A minibinder against an Alistipes acyltransferase

The target is an acyltransferase from Alistipes, possibly a single domain of the full protein. The site lies mainly in its C-terminal half, where loops and short strands present hydrophobic side chains among charged and polar ones.

Target sequence: MLYKYIRTFGNLLHCIWPYSLSQRFSRYYAWFYTAWIAHNVRKIGLHTEVEPGLYLVNGKKYIEIGDYCLIGRNSHITAHEMPQYNTPVKISIGDGCMFGPDMHITAVNSIRIGKNVRTGKSVLISDNSHGDPKDMALRNIAPNARPIYSKGAIVIGDNVWIGEKAAILAGVTIGEGAIIGANAVVTKNIPPYSIAAGIPARIIK

Starting binder, a helical protein of 73 residues: SDPGEVSDEFLEQFARWYAAFPNPGATDEEADEFLAGALRLAGSNNPELAEIGREMLDYSFTEEEIEAFRRRQ

The predicted pose of the binder on its target:
Amino acid sequence: MLYKYIRTFGNLLHCIWPYSLSQRFSRYYAWFYTAWIAHNVRKIGLHTEVEPGLYLVNGKKYIEIGDYCLIGRNSHITAHEMPQYNTPVKISIGDGCMFGPDMHITAVNSIRIGKNVRTGKSVLISDNSHGDPKDMALRNIAPNARPIYSKGAIVIGDNVWIGEKAAILAGVTIGEGAIIGANAVVTKNIPPYSIAAGIPARIIK
Amino acid sequence: SDPGEVSDEFLEQFARWYAAFPNPGATDEEADEFLAGALRLAGSNNPELAEIGREMLDYSFTEEEIEAFRRRQ
């Protein structure tokens, strides 16, 4: 029953707003979507485009996005309050960043992303995890039951390229102009103008 | 110098191009410079670097666009 009504609605929507027309105006739709969500971030810059499906947590309080950015569809940008982390802007995205679809950026402490950072799809940037693995008292507690912990802020320099499905983990600084290979898991600092790849990532140039 | 070798100077210059493309307002010249740089990286005699260059190409361009660029060279 319900499926039949939803299908009928979709058919009627095609008559007044055809699917092919919606694809030709996809950029205008992103502009409209961006304006619609703008009050749910602390700052969002001029000419920034956010594609639909954005999932925000605490954006109004803790998330700033610069000018001329593109945030790919279905991205998650989430900031979480923890008593031990009192950072006023937990996620800061510099001007000119181009993020692929399905980004996951999650902060309890601080994630600072510089200018003109480009990512592929499905990139993870997380300054937190469950529990400090070096805390011996936590070893007897299942990982998902451990308290949230951040071993340090993330800083990503200007002009960094992050390949699809890469993960940038807590405490990492990525120097300006660095290239992170697809699927890399970055657990240590990456020098400027270097290339890192692998799991865990290592400097290959 | 060896065209298959990836120098620090090349990486510094290349960063300008991959950071600029595909930003709104990027020119065809900026796209060609990024594509040329990614092809040079993909042509590295270091297989790990060559793989990075191929990843950047595959994400950024269709095969048709790459072939059209090669024909212009």

All structures and binding outcomes here are computer predictions, and none has been measured. Each mutant is made from, and compared with, the best design so far, called the template. Mutations always refer to the binder.

The first mutant is Y18T + F21Y + E55Y. In helix 1, Tyr18 lies against the target's Trp161 and Ile179 and hydrogen-bonds to the backbone of Asn159 and Gly177, while the backbone of Phe21 bonds to Arg118. Glu55, in helix 3, bonds to the target's backbone at Ala182. The mutant underperforms badly in silico, with no reliable placement on the target. Losing the ring at position 18 is a plausible cause, but the effects cannot be separated.

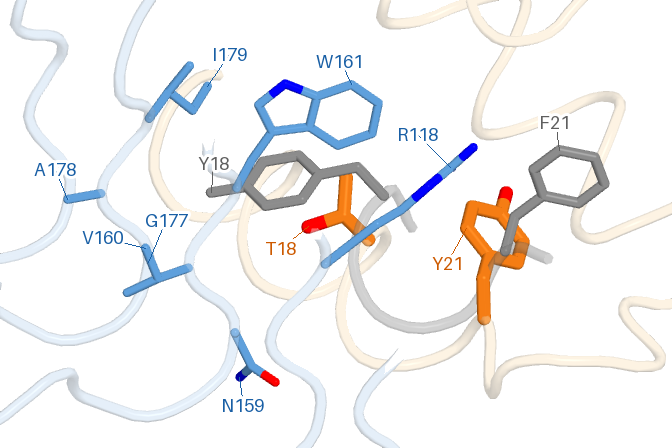
Y18T and F21Y near the target's Arg118, Trp161 and Ile179, with old side chains in gray, new ones in orange and target residues in blue. Throughout, dashed lines are the polar contacts of just the one model drawn; the text follows the consensus of the predictions, so the two can differ.

F34E + I52F + S60Y changes Phe34 in helix 2, which touches the target's Trp161, and Ile52 and Ser60 in helix 3, which respectively touch Ile195 and hydrogen-bond to Arg118. The combination is predicted to weaken binding greatly, and the complex becomes uncertain. Either a charge in a hydrophobic spot or crowding by the new rings could be responsible.

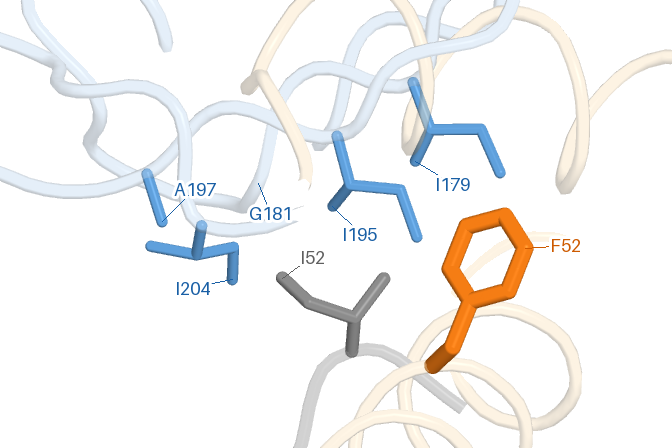
I52F with the target's Ile179, Gly181, Ile195 and Ile204.

E48W replaces a helix 3 glutamate that forms a salt bridge with the target's Arg202 and rests against Ile204. It comes out far behind in the prediction, without a dependable binding position. Tryptophan cannot pair with the arginine's charge, and its bulk may add to the problem.

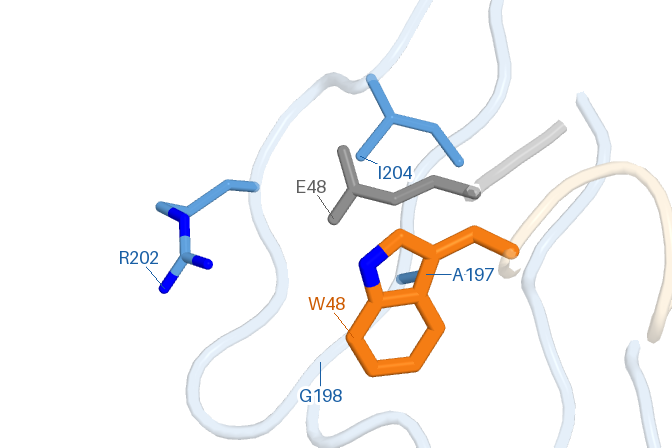
E48W with the target's Arg202 and Ile204.

V6E falls in the binder's N-terminal loop, where the backbone of Val6 hydrogen-bonds to the target's Lys205. The mutation is expected to hurt a great deal, and no trustworthy complex emerges. Glutamate could make the same backbone bond, so the contacts do not explain this.

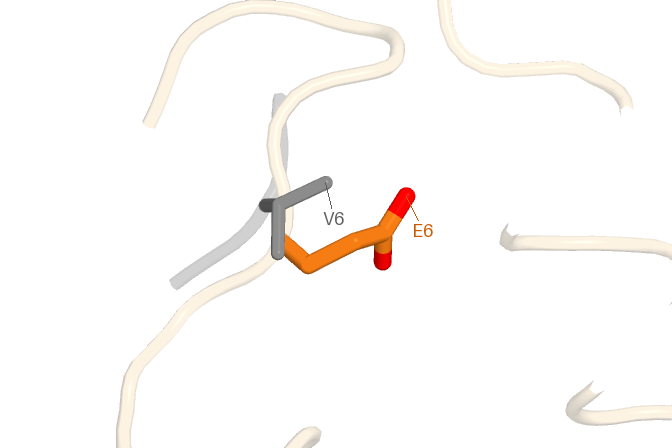
V6E, with no target residue close enough to be drawn.

L11Q alters a helix 1 leucine lying against the target's Ile195 and Lys205. Predicted binding weakens sharply, and the binder's position is unresolved. A polar amide is probably a poor substitute for leucine beside the hydrophobic Ile195.

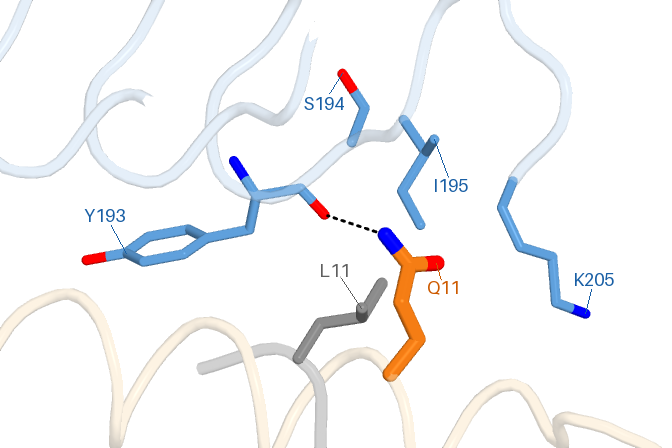
L11Q with the target's Tyr193, Ile195 and Lys205.

E55K reverses the charge of Glu55, which touches the target's Ala182 and bonds to its backbone. This mutant falls far behind in the prediction and cannot be placed reliably. Lysine's side chain cannot accept hydrogen bonds as glutamate's does, which may be the reason.

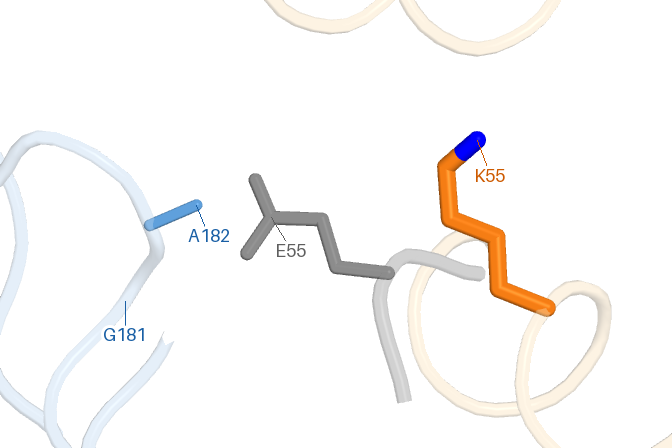
E55K with the target's Gly181 and Ala182.

E12Y puts an aromatic ring in place of Glu12, a helix 1 residue touching the target's Tyr193. In silico it underperforms by a wide margin, leaving the complex in doubt. Two tyrosines can stack, but there may be too little room here.

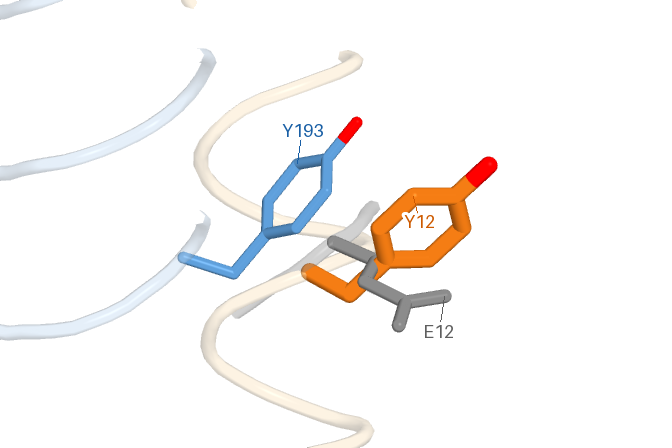
E12Y with the target's Tyr193.

F14G removes the helix 1 ring that meets the target's Ile179. It is predicted to weaken binding severely, and the model finds no convincing arrangement. Glycine likely leaves a hydrophobic gap and also makes the helix less stable.

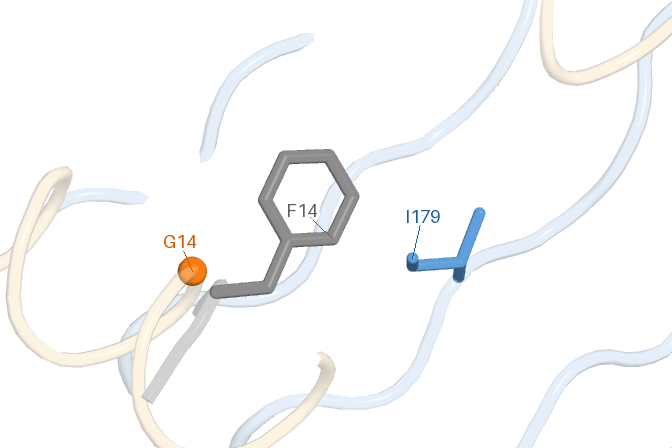
F14G with the target's Ile179.

Y18F removes only the hydroxyl of Tyr18, which bonds to the target's backbone at Asn159 and Gly177 while the ring meets Trp161 and Ile179. The mutant comes out behind in the prediction. Phe18 touches Arg118, Asn159, Val160 and Trp161, but loses Ile179 and the hydrogen bonds. The binder's Phe21 and Pro22 also leave Arg118, and Phe34 leaves Trp161. The hydroxyl probably helps hold helix 1 in place in this template.

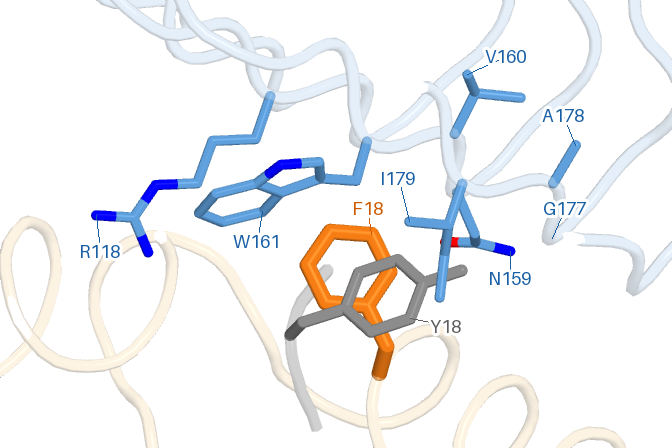
Y18F with the target's Asn159, Trp161, Gly177 and Ile179.

I52Q makes a polar residue of Ile52, the helix 3 neighbor of the target's Ile195. It is expected to hurt considerably, and the docking becomes unreliable. The nearby target surface is largely nonpolar and likely offers the amide few partners.

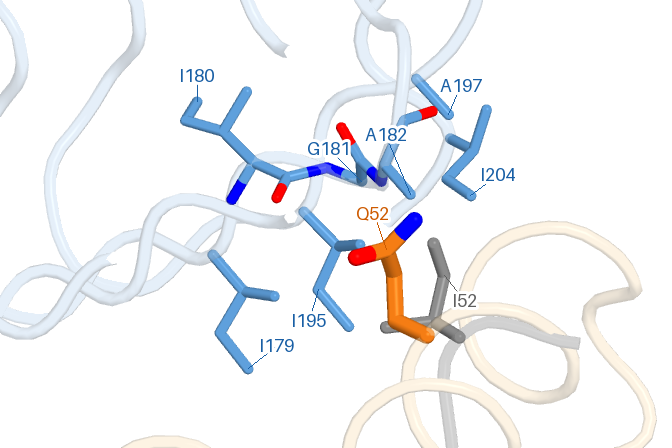
I52Q with the target's Ile179, Gly181, Ile195 and Ile204.

N23E changes Asn23, which touches the target's Met98 from the loop after helix 1. The mutant underperforms heavily in silico, with no settled position on the target. The Met98 contact does not explain so large an effect, though the loop may tolerate a charge poorly.

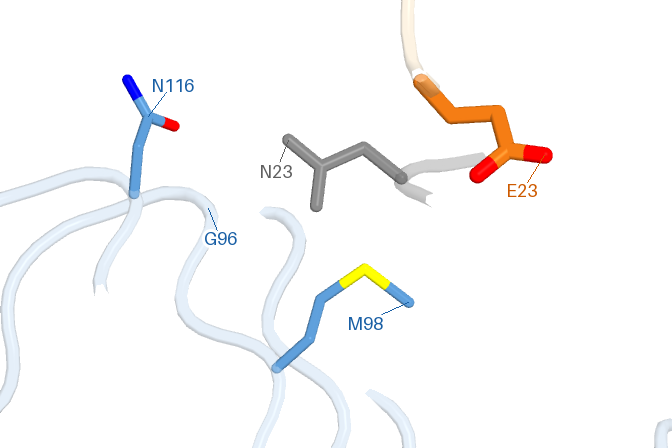
N23E with the target's Gly96, Met98 and Asn116.

P24A changes the next loop residue, Pro24, which also touches the target's Met98. Predicted binding is about the same, and the starting design remains the template. Ala24 makes no lasting contact, and Asn23 leaves Met98 too, so that target residue seems dispensable. In helix 3, Ile52 shifts from the target's Ile195 to Gly181, and the hydrogen bond of Glu55 moves to the backbone of Glu164.

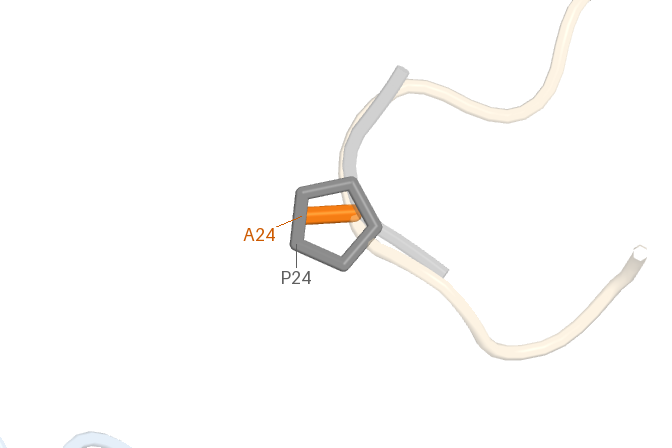
P24A, with no target residue near enough to be shown.

F14L trades Phe14, the partner of the target's Ile179, for a smaller hydrophobic residue. It comes out far behind in the prediction, and the complex is again uncertain. Since glycine also fares poorly here, the position probably needs the size or flat shape of the ring.

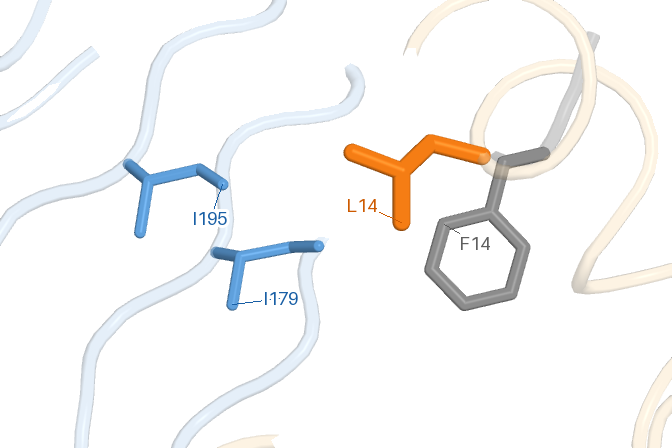
F14L with the target's Ile179 and Ile195.

E12A + A15V + E48V changes Glu12 and Ala15, both against the target's Tyr193, and Glu48, which pairs with Arg202 and touches Ile204. The combination is predicted to weaken binding. Ala12 only grazes Lys205, Val15 reaches both Tyr193 and Ile195, and Val48 keeps Ile204 without the salt bridge. The binder's Val6 and Asp8 lose Lys205, and Leu11 loses Ile195. The missing Arg202 pairing is a possible cause, though this mutant does not isolate it.

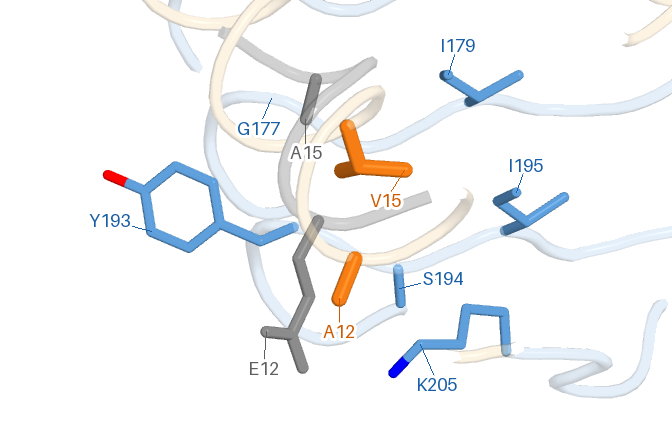
A15V and E12A with the target's Tyr193, Ile195 and Lys205.

A15V alone enlarges Ala15, the small helix 1 residue facing the target's Tyr193. It outperforms the starting design in silico and becomes the template. Val15 touches Ile195 as well as Tyr193, probably filling space that alanine leaves empty. The binder's Arg16 and Ala19 gain contact with Tyr193 as Glu12 loses it, and the backbone of Ala19 bonds to Asn159. Val6 and Asp8 again lose Lys205, so those links look expendable. The previous mutant's deficit therefore likely comes from E12A, E48V or both.

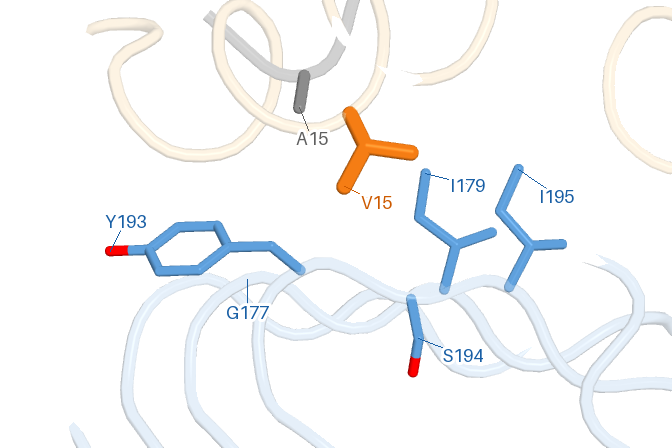
A15V with the target's Ile179, Tyr193 and Ile195.

L49T, made on the new template, replaces a helix 3 leucine lying against the target's Ile195 and Ile204. It is expected to hurt greatly, and no reliable complex is found. Threonine is shorter and more polar, and probably cannot cover these isoleucines.

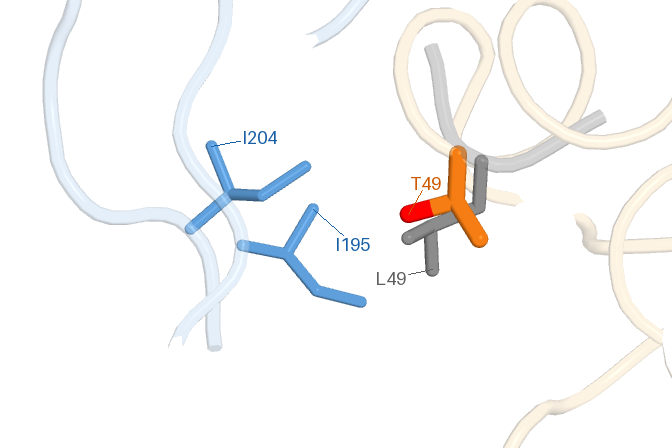
L49T with the target's Ile195 and Ile204.

Y18F is now made in the Val15 template, where Tyr18 touches the target's Arg118, Trp161 and Ile179 without hydrogen-bonding to it. The mutant is about level in the prediction, so tyrosine stays. Phe18 keeps Trp161 and Ile179. The contrast with the earlier Y18F suggests that the hydroxyl matters only when the binder's position gives it a partner.

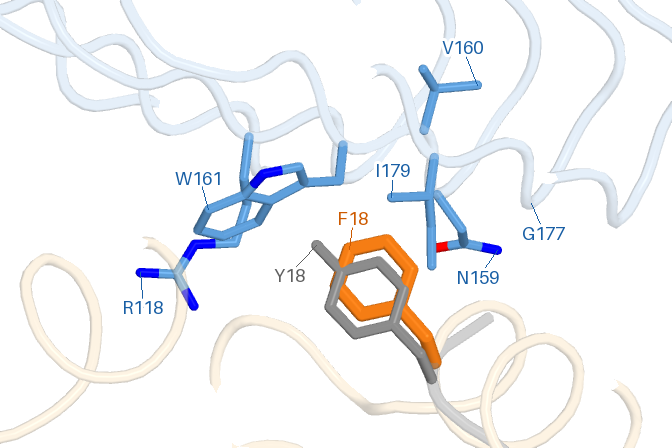
Y18F with the target's Arg118, Trp161 and Ile179.

E12D + P22S + S60M changes residues that do little at this template's interface. Glu12 grazes the target's Lys205, Pro22 at the end of helix 1 grazes Arg118, and Ser60 has no lasting contact. The mutant is predicted to strengthen binding greatly and becomes the template. Asp12 forms a salt bridge with Lys205, Ser22 hydrogen-bonds to Asn159, and Met60 lies against Trp161. The binder's Asn23 also gains bonds to Asn116 and Asn159, while minor contacts with Tyr193, Ala197 and Ala182 are lost. Each new side chain suits its partner, and freeing a backbone amide by removing proline may alter the adjoining loop, but no single mutation can be given the credit.

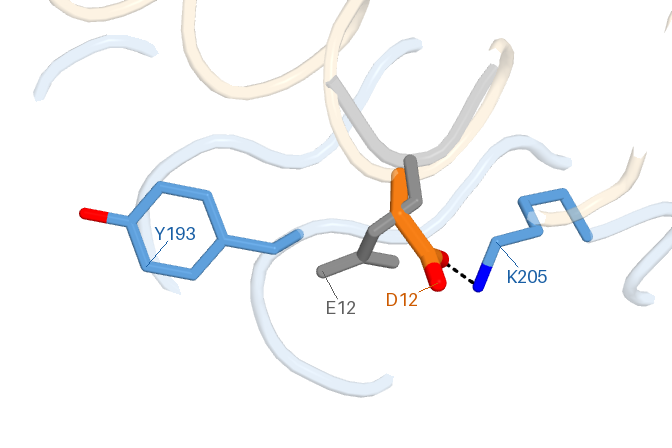
E12D with the target's Tyr193 and Lys205.

The best design overall carries E12D + A15V + P22S + S60M. It comes out far ahead of the starting binder in the prediction, and its interface is modelled with confidence.

Final sequence: SDPGEVSDEFLDQFVRWYAAFSNPGATDEEADEFLAGALRLAGSNNPELAEIGREMLDYMFTEEEIEAFRRRQ

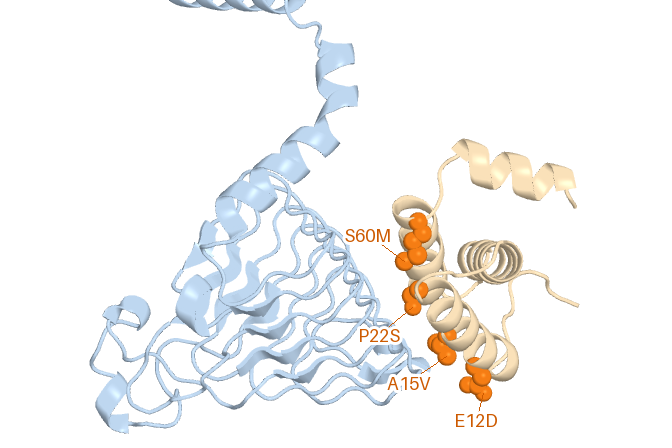
The final complex, with the target in pale blue, the binder in pale orange and the side chains that differ from the start as orange spheres.

The predictions favor a binder that covers the target's Trp161, Ile179, Tyr193, Ile195 and Ile204 with well-fitted hydrophobic side chains. In helix 1, that means leucine at 11, phenylalanine at 14, valine rather than alanine at 15, and an aromatic ring at 18, with tyrosine the safer choice. In helix 3, Leu49 covers the target's Ile195 and Ile204, and Ile52 sits against Gly181. The binder's Met56, Tyr59 and Met60 gather around Trp161, although their separate contributions are untested.

Around this core, the predictions favor Glu48 opposite the target's Arg202, and glutamate over lysine at 55, despite its closeness to the target's Glu164. The best design also has Asp12 paired with the target's Lys205, and the small polar Ser22 and Asn23 bonded to Asn159. Contact with the target's Met98 appears optional. The changes to avoid are polar residues at binder positions 11, 49 and 52, smaller side chains at 14, large rings at 12 and 48, and glutamate at 6 or 23.